# Substitutions in a nanobody designed against an NR LBD domain-containing protein

The target was an NR LBD domain-containing protein from Rhabditida, possibly a single domain of it.

Target sequence: MGREKDVSTRLIRPTIPEFDISRLLLFVERWDPDWEHDASIKIFDEGIAQYMLTDIESHYKYMAALILSKPSLRCRLVDKEPDDILDAEGNRITLVRRFRPAFV

Starting nanobody, numbered sequentially along the chain: QVQLVESGGGLVQPGGRLRLSCAASGFSISNNVVQWYRQSPGTERELVAAIVVEDGFGDYGDSVKGRFTISRDNAKTTVYLEMNSLKPEDTATYYCSAEYRDTQYWGRGTQVTVSS

In silico complex, binder last:
């Protein structure tokens, strides 16, 4: 049973320190309307109003959703808090656990 | 100076109702996420509910979902926590909290006691 939840984008936080701008722009340019509702964006519940993104693809979809001014997203709640994320090259990315967007 | 002030706590019987308020001075909360926490003696602070003040989106802990409602006034200057169907387990000091300029601010708390 995959748990799904509609969550305000203001309550979701990125947990990687940097984004590839070219990749982010591709997610915006090729935005799939289904991503808003299909629960393909995965989050971990850190506590009420604190949801961390758990994988690289979810980060890019989330950031694209912010650029496109989506107020909320249907997300999949995962059961296990991720330690670190591996990028496409296999490099370890240390998660940022404070509630702050990385791009301001 | 930046302050958050809670009010509305008190003594109530099980099944009762209370409404807590949280107001800010020294800054505007209209663009903030405001959170309600509670703490009983000998426990860690527990996040109870939060609201995105700009649009009114609220989120809740499982232990209070369906019984508590977080909201704000039309002017977006005060946040409320309406507590219904109160239980002895809800007895705690309730704190509101918000971030301002990268610092988390806390009120001094308001006591809620649920006892017959």
């Amino acid at each position: 049973m995959g748990r799904e939840k509609d969550v305000s984008t203001r309550l979701i936080r990125p947990t990687i320190p940097e984004f590839d701008i070219s990749r982010l722009l591709l997610f915006v340019e090729r935005w799939d309307p289904d991503w808003e509702h299909d629960a393909s964006i995965k989050i971990f519940d850190e506590g009420i109003a604190q949801y961390m993104l758990t994988d690289i693809e979810s980060h890019y979809k989330y950031m694209a959703a912010l650029i496109l001014s989506k107020p909320s997203l249907r997300c999949r709640l995962v059961d296990k808090e991720p330690d670190d994320i591996l990028d496409a090259e296999g490099n370890r990315i240390t998660l940022v656990r404070r509630f702050r967007p990385a791009f301001v | 100076q930046v302050q958050l002030v809670e009010s509305g706590g008190g003594l109530v019987q099980p099944g009762g109702r209370l409404r807590l308020s949280c107001a800010a001075s020294g800054f505007s909360i209209s663009n903030n996420v405001v959170q309600w926490y509670r703490q009983s003696p000998g426990t860690e602070r527990e996040l109870v509910a939060a609201i995105v003040v700009e649009d009114g989106f609220g989120d809740y802990g499982d232990s209070v979902k369906g019984r508590f409602t977080i909201s704000r006034d039309n002017a977006k200057t005060t946040v409320y926590l309406e507590m219904n169907s109160l239980k002895p387990e809800d007895t705690a000091t309730y704190y509101c909290s918000a971030e301002y300029r990268d610092t988390q601010y806390w009120g001094r708390g308001t006591q809620v006691t649920v006892s017959s």

All structures and binding outcomes were computed by a structure prediction model, not measured.

## The CDR loops

The first mutant carried F57L in the binder's CDR2. The contacts of Phe57 were unknown, since the starting design could not be placed reliably on the target. For binding, the change was predicted to be harmful. The mutant was no easier to place, so no contact explained the loss, and the starting sequence remained the working design.

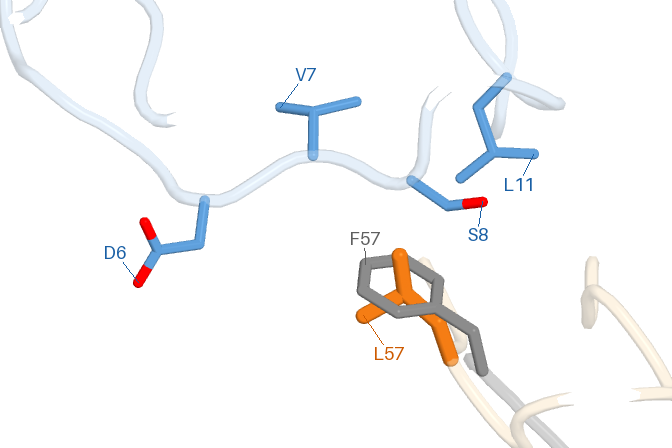
F57L is shown near target Asp6, Val7, Ser8 and Leu11, with the old side chain gray, the new one orange and the target's residues blue. Only one of the repeated predictions is pictured each time, with dashes for its possible hydrogen bonds; the text counts only contacts that most of the models share.

N32Q in CDR1 was paired with V52T in CDR2, where neither original residue had dependable contacts. With these changes, the modelled complex seemed more loosely bound. Its arrangement stayed uncertain, leaving it unclear whether the longer amide or the added hydroxyl was responsible. Neither change was kept.

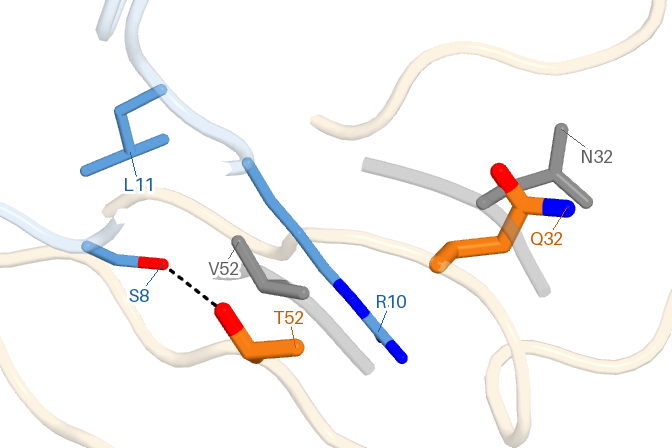
V52T and N32Q are shown with target Ser8, Arg10 and Leu11.

The next mutant combined F57W with Y100W in CDR3, enlarging two aromatic residues whose contacts were still undefined. The pair was predicted to stabilize binding and became part of the working design. A credible complex now emerged, with Trp57 lying against target Asp6, Val7, Ser8 and Ser72, while Trp100 made no consistent contact. The broad indole plausibly suited these strand residues, although the two changes were not tested separately.

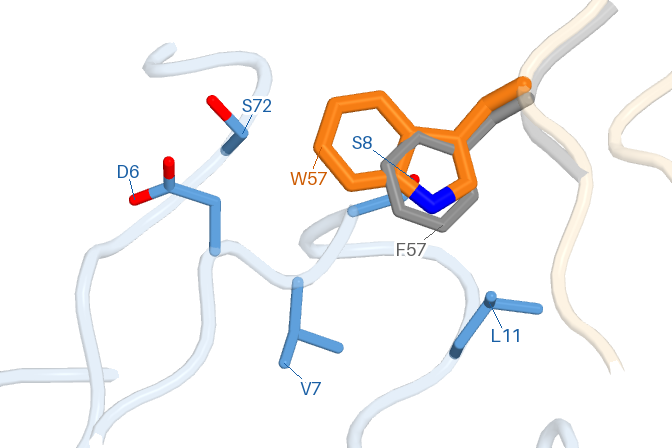
F57W is shown with target Asp6, Val7, Ser8, Leu11 and Ser72.

N32E was then made together with D102G in CDR3. Binder Asn32 had only grazed target Arg10, and Asp102 had no lasting contact. When introduced into this binder, the changes improved predicted binding, and both were carried forward. Neither Glu32 nor Gly102 engaged the target steadily, so the contacts did not account for the gain.

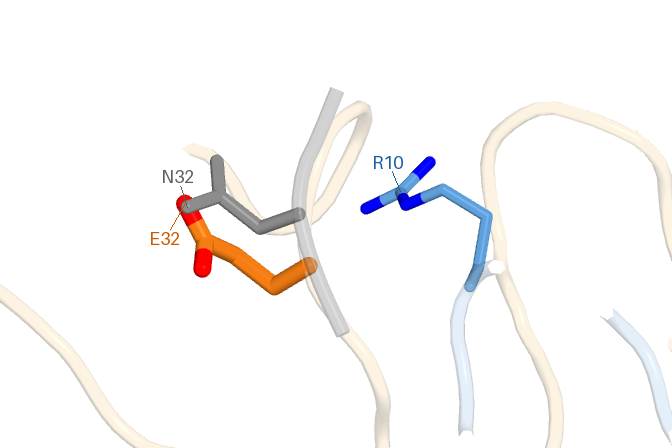
N32E is shown with target Arg10.

W57D replaced the binder tryptophan that covered target Asp6, Val7, Ser8 and Ser72. In the prediction this was very harmful to binding, and the change was discarded. The nanobody no longer had a well-defined position on the target. Aspartate probably offered too little surface, and its charge may also have been unwelcome near target Asp6.

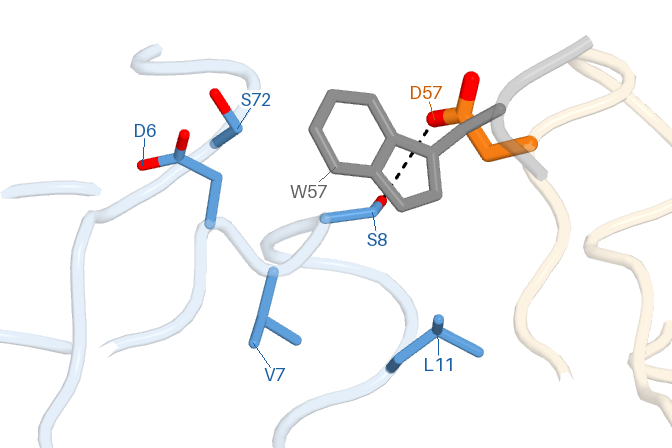
W57D is shown with target Asp6, Val7, Ser8, Leu11 and Ser72.

## CDR1 and the target loop around Ile48

Q35R altered a CDR1 glutamine that made only glancing contact with target Ile48 and Gln50. With this change, the modelled complex seemed much more tightly bound, and Arg35 entered the working design. It hydrogen-bonded to the backbone of target Ile48 and Ala49, and binder Asp59 now also rested against Ala49. Arginine is long and rich in hydrogen-bond donors, which probably let it reach and hold backbone carbonyls that glutamine could not.

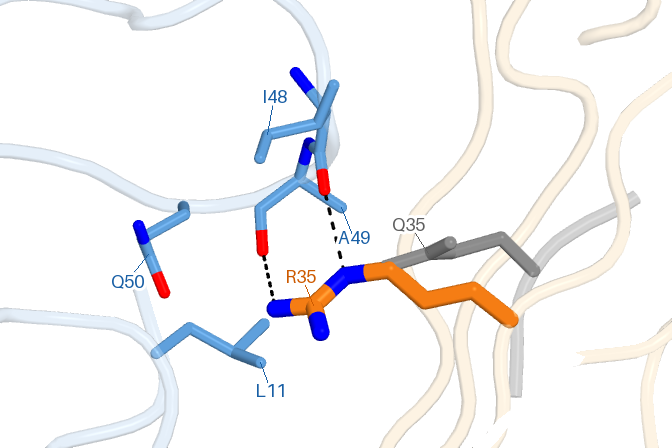
Q35R is shown with target Leu11, Ile48, Ala49 and Gln50.

V33L and R35E were introduced together in CDR1. Binder Val33 had sat against target Leu11, in the helix, while Arg35 bonded to the loop backbone. The pair was predicted to be strongly destabilizing and was dropped. No reliable complex remained. Glutamate cannot donate hydrogen bonds to carbonyls, which offered a likely explanation, though the larger leucine may also have crowded Leu11.

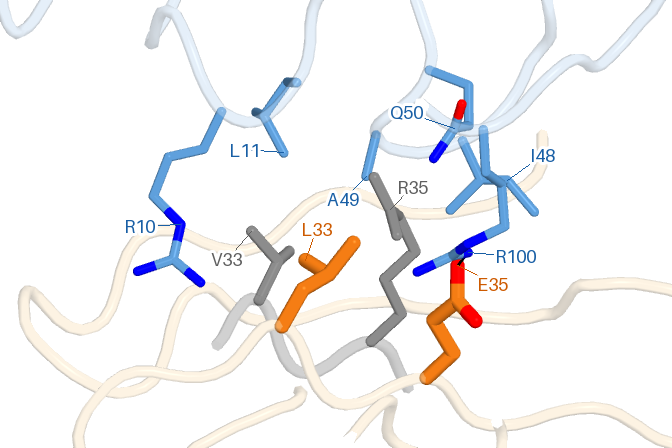
R35E and V33L are shown with target Arg10, Leu11, Ile48, Ala49 and Gln50.

## CDR2 and the acidic positions

E54D and D59E exchanged one acid for the other at two CDR2 sites. Binder Glu54 had formed a salt bridge with target Arg10. Asp59 had formed another with Lys5, lain against Leu11, Ala49 and Tyr51, and hydrogen-bonded to Tyr51. The changes had essentially no effect on predicted binding, and the working design stayed as it was.

Asp54 only brushed Arg10, while Glu59 kept the Leu11 and Tyr51 contacts, hydrogen bond included, but lost Lys5 and Ala49. Elsewhere, binder Tyr37 met target Ile48, and binder Lys65 was no longer close to the like charge of Lys5. Either the salt bridges contributed little, or these adjustments offset their loss.

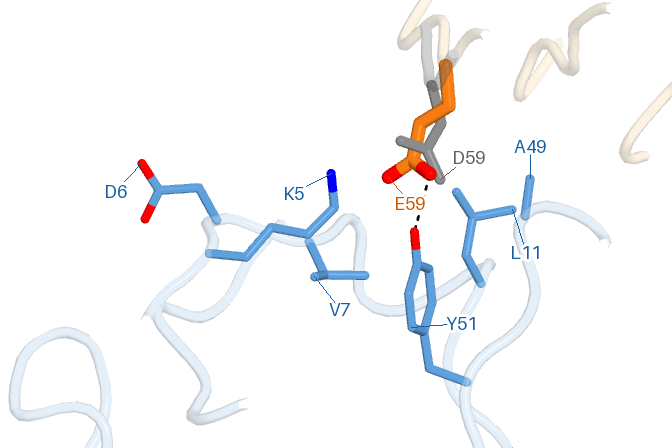
D59E is shown with target Lys5, Leu11, Ala49 and Tyr51.

Another CDR2 mutant joined A50I to D59F. Binder Ala50 had lain just within reach of target Ala49, and Asp59 had engaged Lys5, Leu11, Ala49 and Tyr51. For binding, the combination was predicted to be very harmful, and it was not kept. The binding mode became uncertain. Both side chains were bulkier and phenylalanine removed the carboxylate, so crowding, lost polar contacts or both could have been responsible.

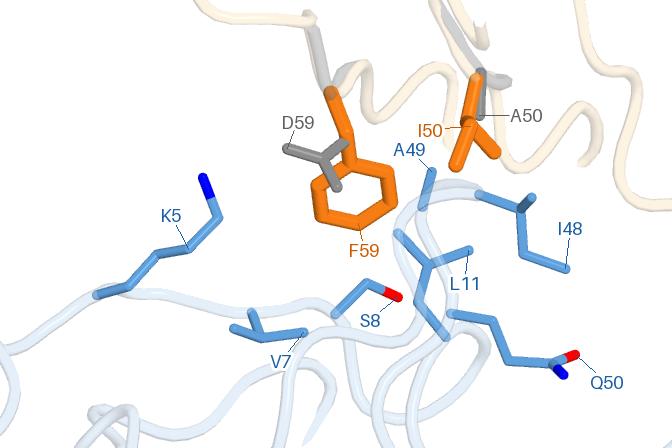
D59F and A50I are shown near target Lys5, Leu11, Ile48 and Ala49, with the mutant laid onto the earlier design's pose.

E32R and E99S removed acids from CDR1 and CDR3. In the working design, Glu32 lightly touched target Arg10, and Glu99 formed a salt bridge with target Arg98. With both changes, the modelled complex seemed far more loosely bound, and they were set aside. The model could not settle on a placement. Arg32 may have repelled Arg10, and Ser99 could not balance the charge of Arg98, but their separate costs were unknown.

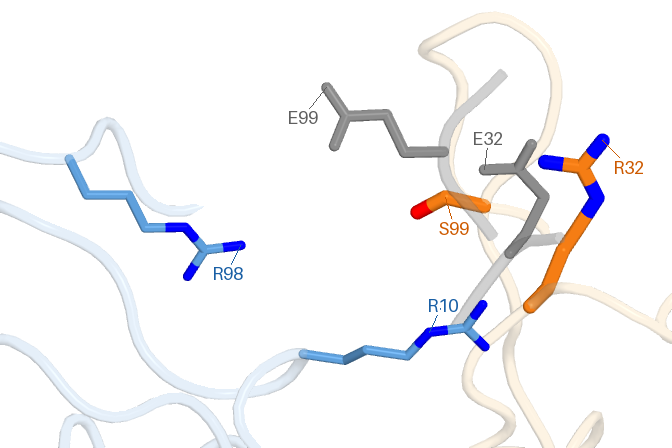
E32R and E99S are shown with target Arg10 and Arg98.

## CDR1 and CDR2 against the target's helix, strands and loop

The CDR1 changes N31Y and R35Q came next. Binder Asn31 had made a backbone hydrogen bond to target Arg10, and Arg35 had bonded to the main chain of Ile48 and Ala49. The mutant was predicted to be strongly destabilized in binding and was not adopted. Tyr31 preserved the backbone bond, but Gln35 merely skimmed Ile48 and Gln50, and binder Asp59 lost its contact with Ala49. Because this reversed the earlier gain from Q35R, the missing arginine was the likelier cause.

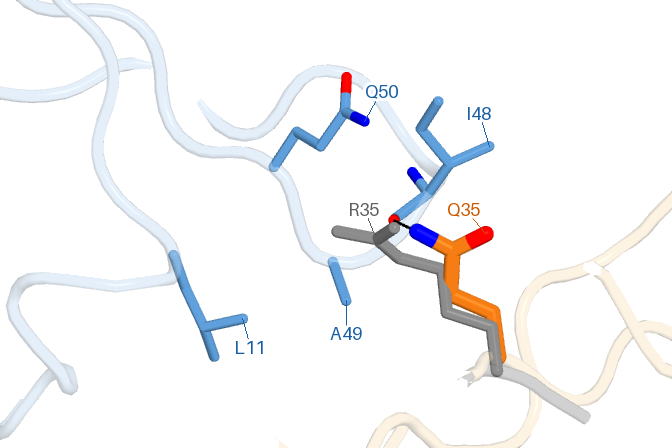
R35Q is shown with target Leu11, Ile48, Ala49 and Gln50.

W57Q put an amide in place of the indole that lay across target Asp6, Val7, Ser8 and Ser72. On its own, it greatly impaired predicted binding, so Trp57 stayed. Gln57 touched only Ser8, hydrogen-bonding to both its side chain and its backbone, and binder Asp59 again parted from Ala49. New hydrogen bonds apparently could not replace broad coverage of the strands. As glutamine is neutral, the result also suggested that charge was not needed to explain the loss with W57D.

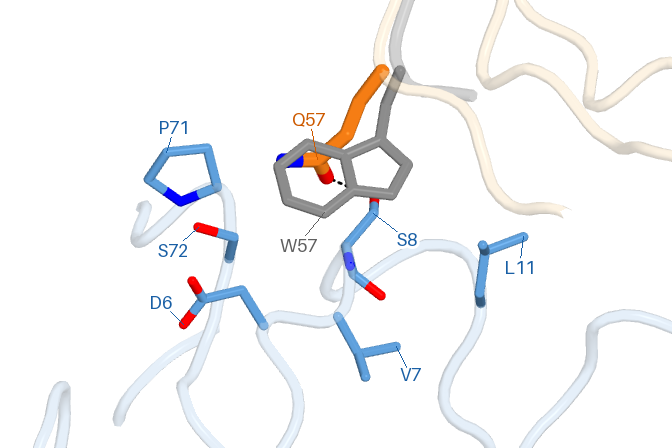
W57Q is shown with target Asp6, Val7, Ser8 and Ser72.

A50P changed the CDR2 alanine that had marginal contact with target Ala49. It was predicted to be very harmful to binding and was rejected. Pro50 made fuller contact with Ala49, but binder Asp59 lost both its own contact there and its hydrogen bond to target Tyr51. Proline restricts the backbone and lacks an amide hydrogen, so it may have distorted the strand leading into CDR2. As with isoleucine earlier, there may also have been too little room.

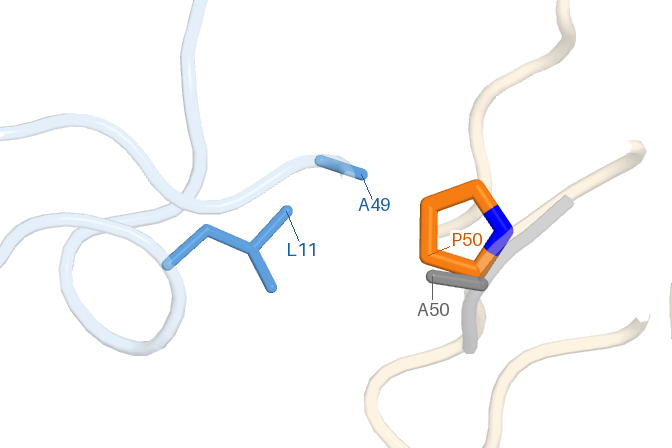
A50P is shown with target Leu11 and Ala49.

R35Q was also combined with D59F, replacing the binder's link to the Ile48 and Ala49 backbone and its partner for target Lys5 and Tyr51. The modelled complex seemed much more loosely bound, and the working design was unchanged. No dependable arrangement was found. Earlier mutants with Gln35 had retained one, which suggested that Phe59 added a disruption of its own.

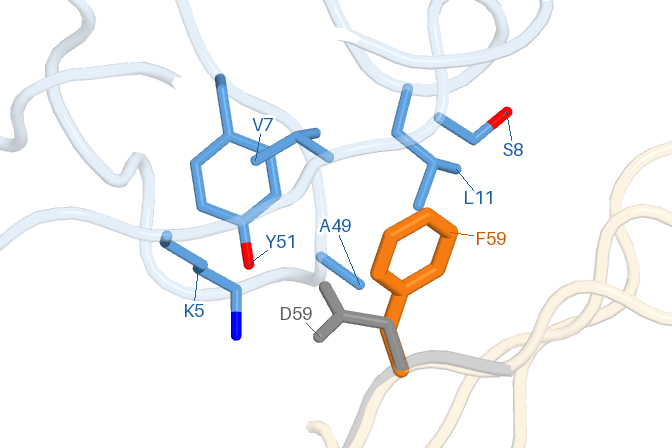
D59F is shown near target Lys5, Leu11, Ala49 and Tyr51, with the mutant laid onto the earlier design's pose.

R35Q with W57F restored two starting residues, replacing the arginine at the target loop and the tryptophan on the strands. The pair was predicted to destabilize binding severely and was not carried forward. Gln35 scarcely reached target Ala49, and binder Asp59 lost its contact with that residue. Phe57 lay against Val7, Ser8 and Leu11, but not Asp6 or Ser72. The smaller ring may have contributed, although losing Arg35 could alone have explained a large drop.

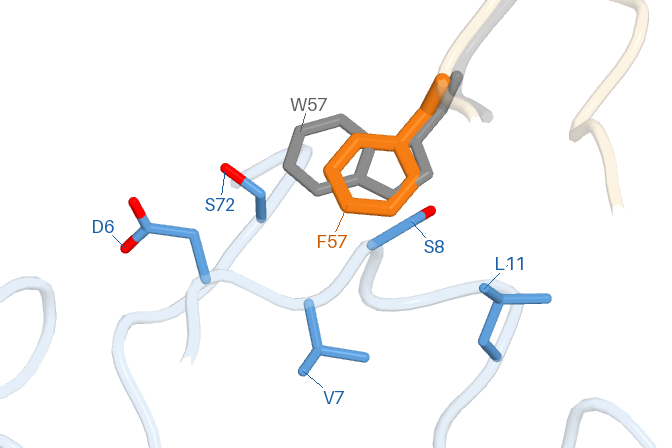
W57F is shown with target Asp6, Val7, Ser8, Leu11 and Ser72.

D59N exchanged the binder carboxylate beside target Lys5, Leu11, Ala49 and Tyr51 for an amide of similar size. It sharply impaired predicted binding, and Asp59 was retained. The mutant could not be positioned with confidence. Since glutamate had been tolerated without the Lys5 salt bridge, the site probably needed the carboxylate itself, perhaps as a strong hydrogen-bond acceptor for Tyr51, more than that particular ion pair.

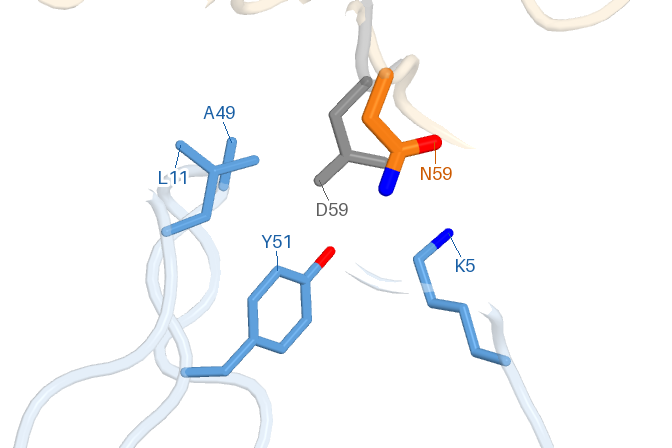
D59N is shown near target Lys5, Leu11, Ala49 and Tyr51, with the mutant laid onto the earlier design's pose.

W57I and D59W together altered the binder's contacts with the target strands, at Asp6 to Ser8 and Ser72 for Trp57, and at Lys5 and Tyr51 for Asp59. For binding, they were predicted to be very harmful, and neither was kept. The complex was again poorly defined. A tryptophan at 59 apparently could not make up for losing both the indole at 57 and the acid, though the effects could not be separated.

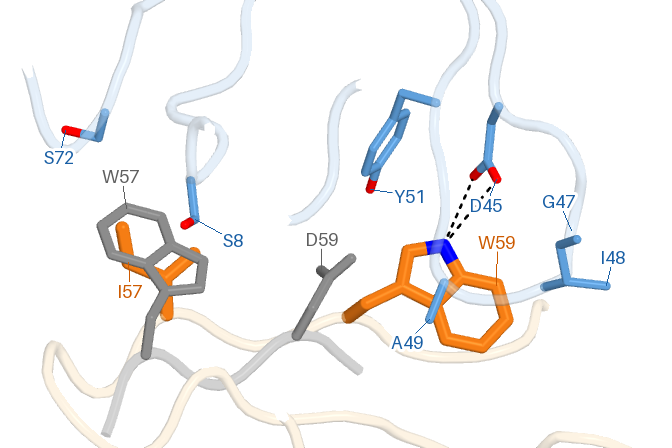
D59W and W57I are shown with target Ser8, Ile48, Ala49, Tyr51 and Ser72.

## The interface as a whole

The best design was the one reached with Q35R, and it also carried N32E, F57W, Y100W and D102G. It was predicted to bind far better than the starting nanobody, with a confidently modelled interface.

Final sequence: QVQLVESGGGLVQPGGRLRLSCAASGFSISNEVVRWYRQSPGTERELVAAIVVEDGWGDYGDSVKGRFTISRDNAKTTVYLEMNSLKPEDTATYYCSAEWRGTQYWGRGTQVTVSS

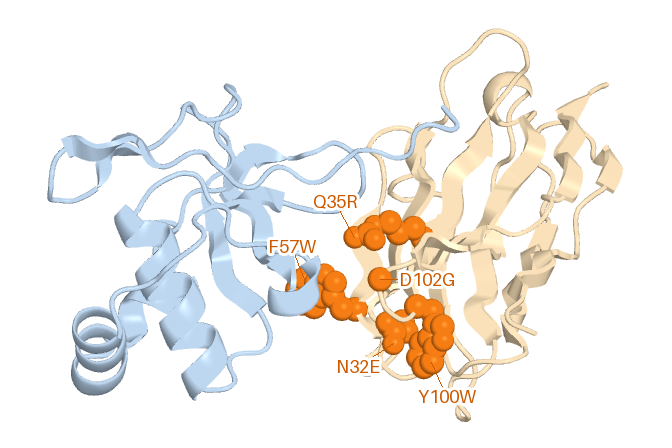
The whole final complex is shown with the target pale blue, the binder pale orange and the side chains that differ from the start as orange spheres.

The predictions favored three binder residues most clearly, each supported by a single-change mutant. Position 35 called for arginine, a long hydrogen-bond donor able to reach the backbone of target Ile48 and Ala49. Position 57 called for tryptophan, whose broad ring covered target Asp6, Val7, Ser8 and Ser72. Position 59 called for an acid beside target Tyr51 and Lys5, either aspartate or, as tested alongside E54D, glutamate.

Support for the surrounding contacts was less direct. Binder Val33 and Val52 gave target Leu11 compact nonpolar partners, Asn31 made a backbone bond to Arg10, and Glu54 and Glu99 paired with Arg10 and Arg98. In the framework, Leu47 lay against target Ile48 and Ala49, Arg45 against Phe103, and Trp106 against Pro101 and Phe103, but none of these was varied.

The predictions argued against glutamine or an acid at 35, smaller or polar side chains at 57, neutral residues at 59, and proline at 50, where alanine was best left in place. On the weaker evidence of paired changes, they also discouraged added bulk at 33 and 50, and the removal of acids facing the target's arginines.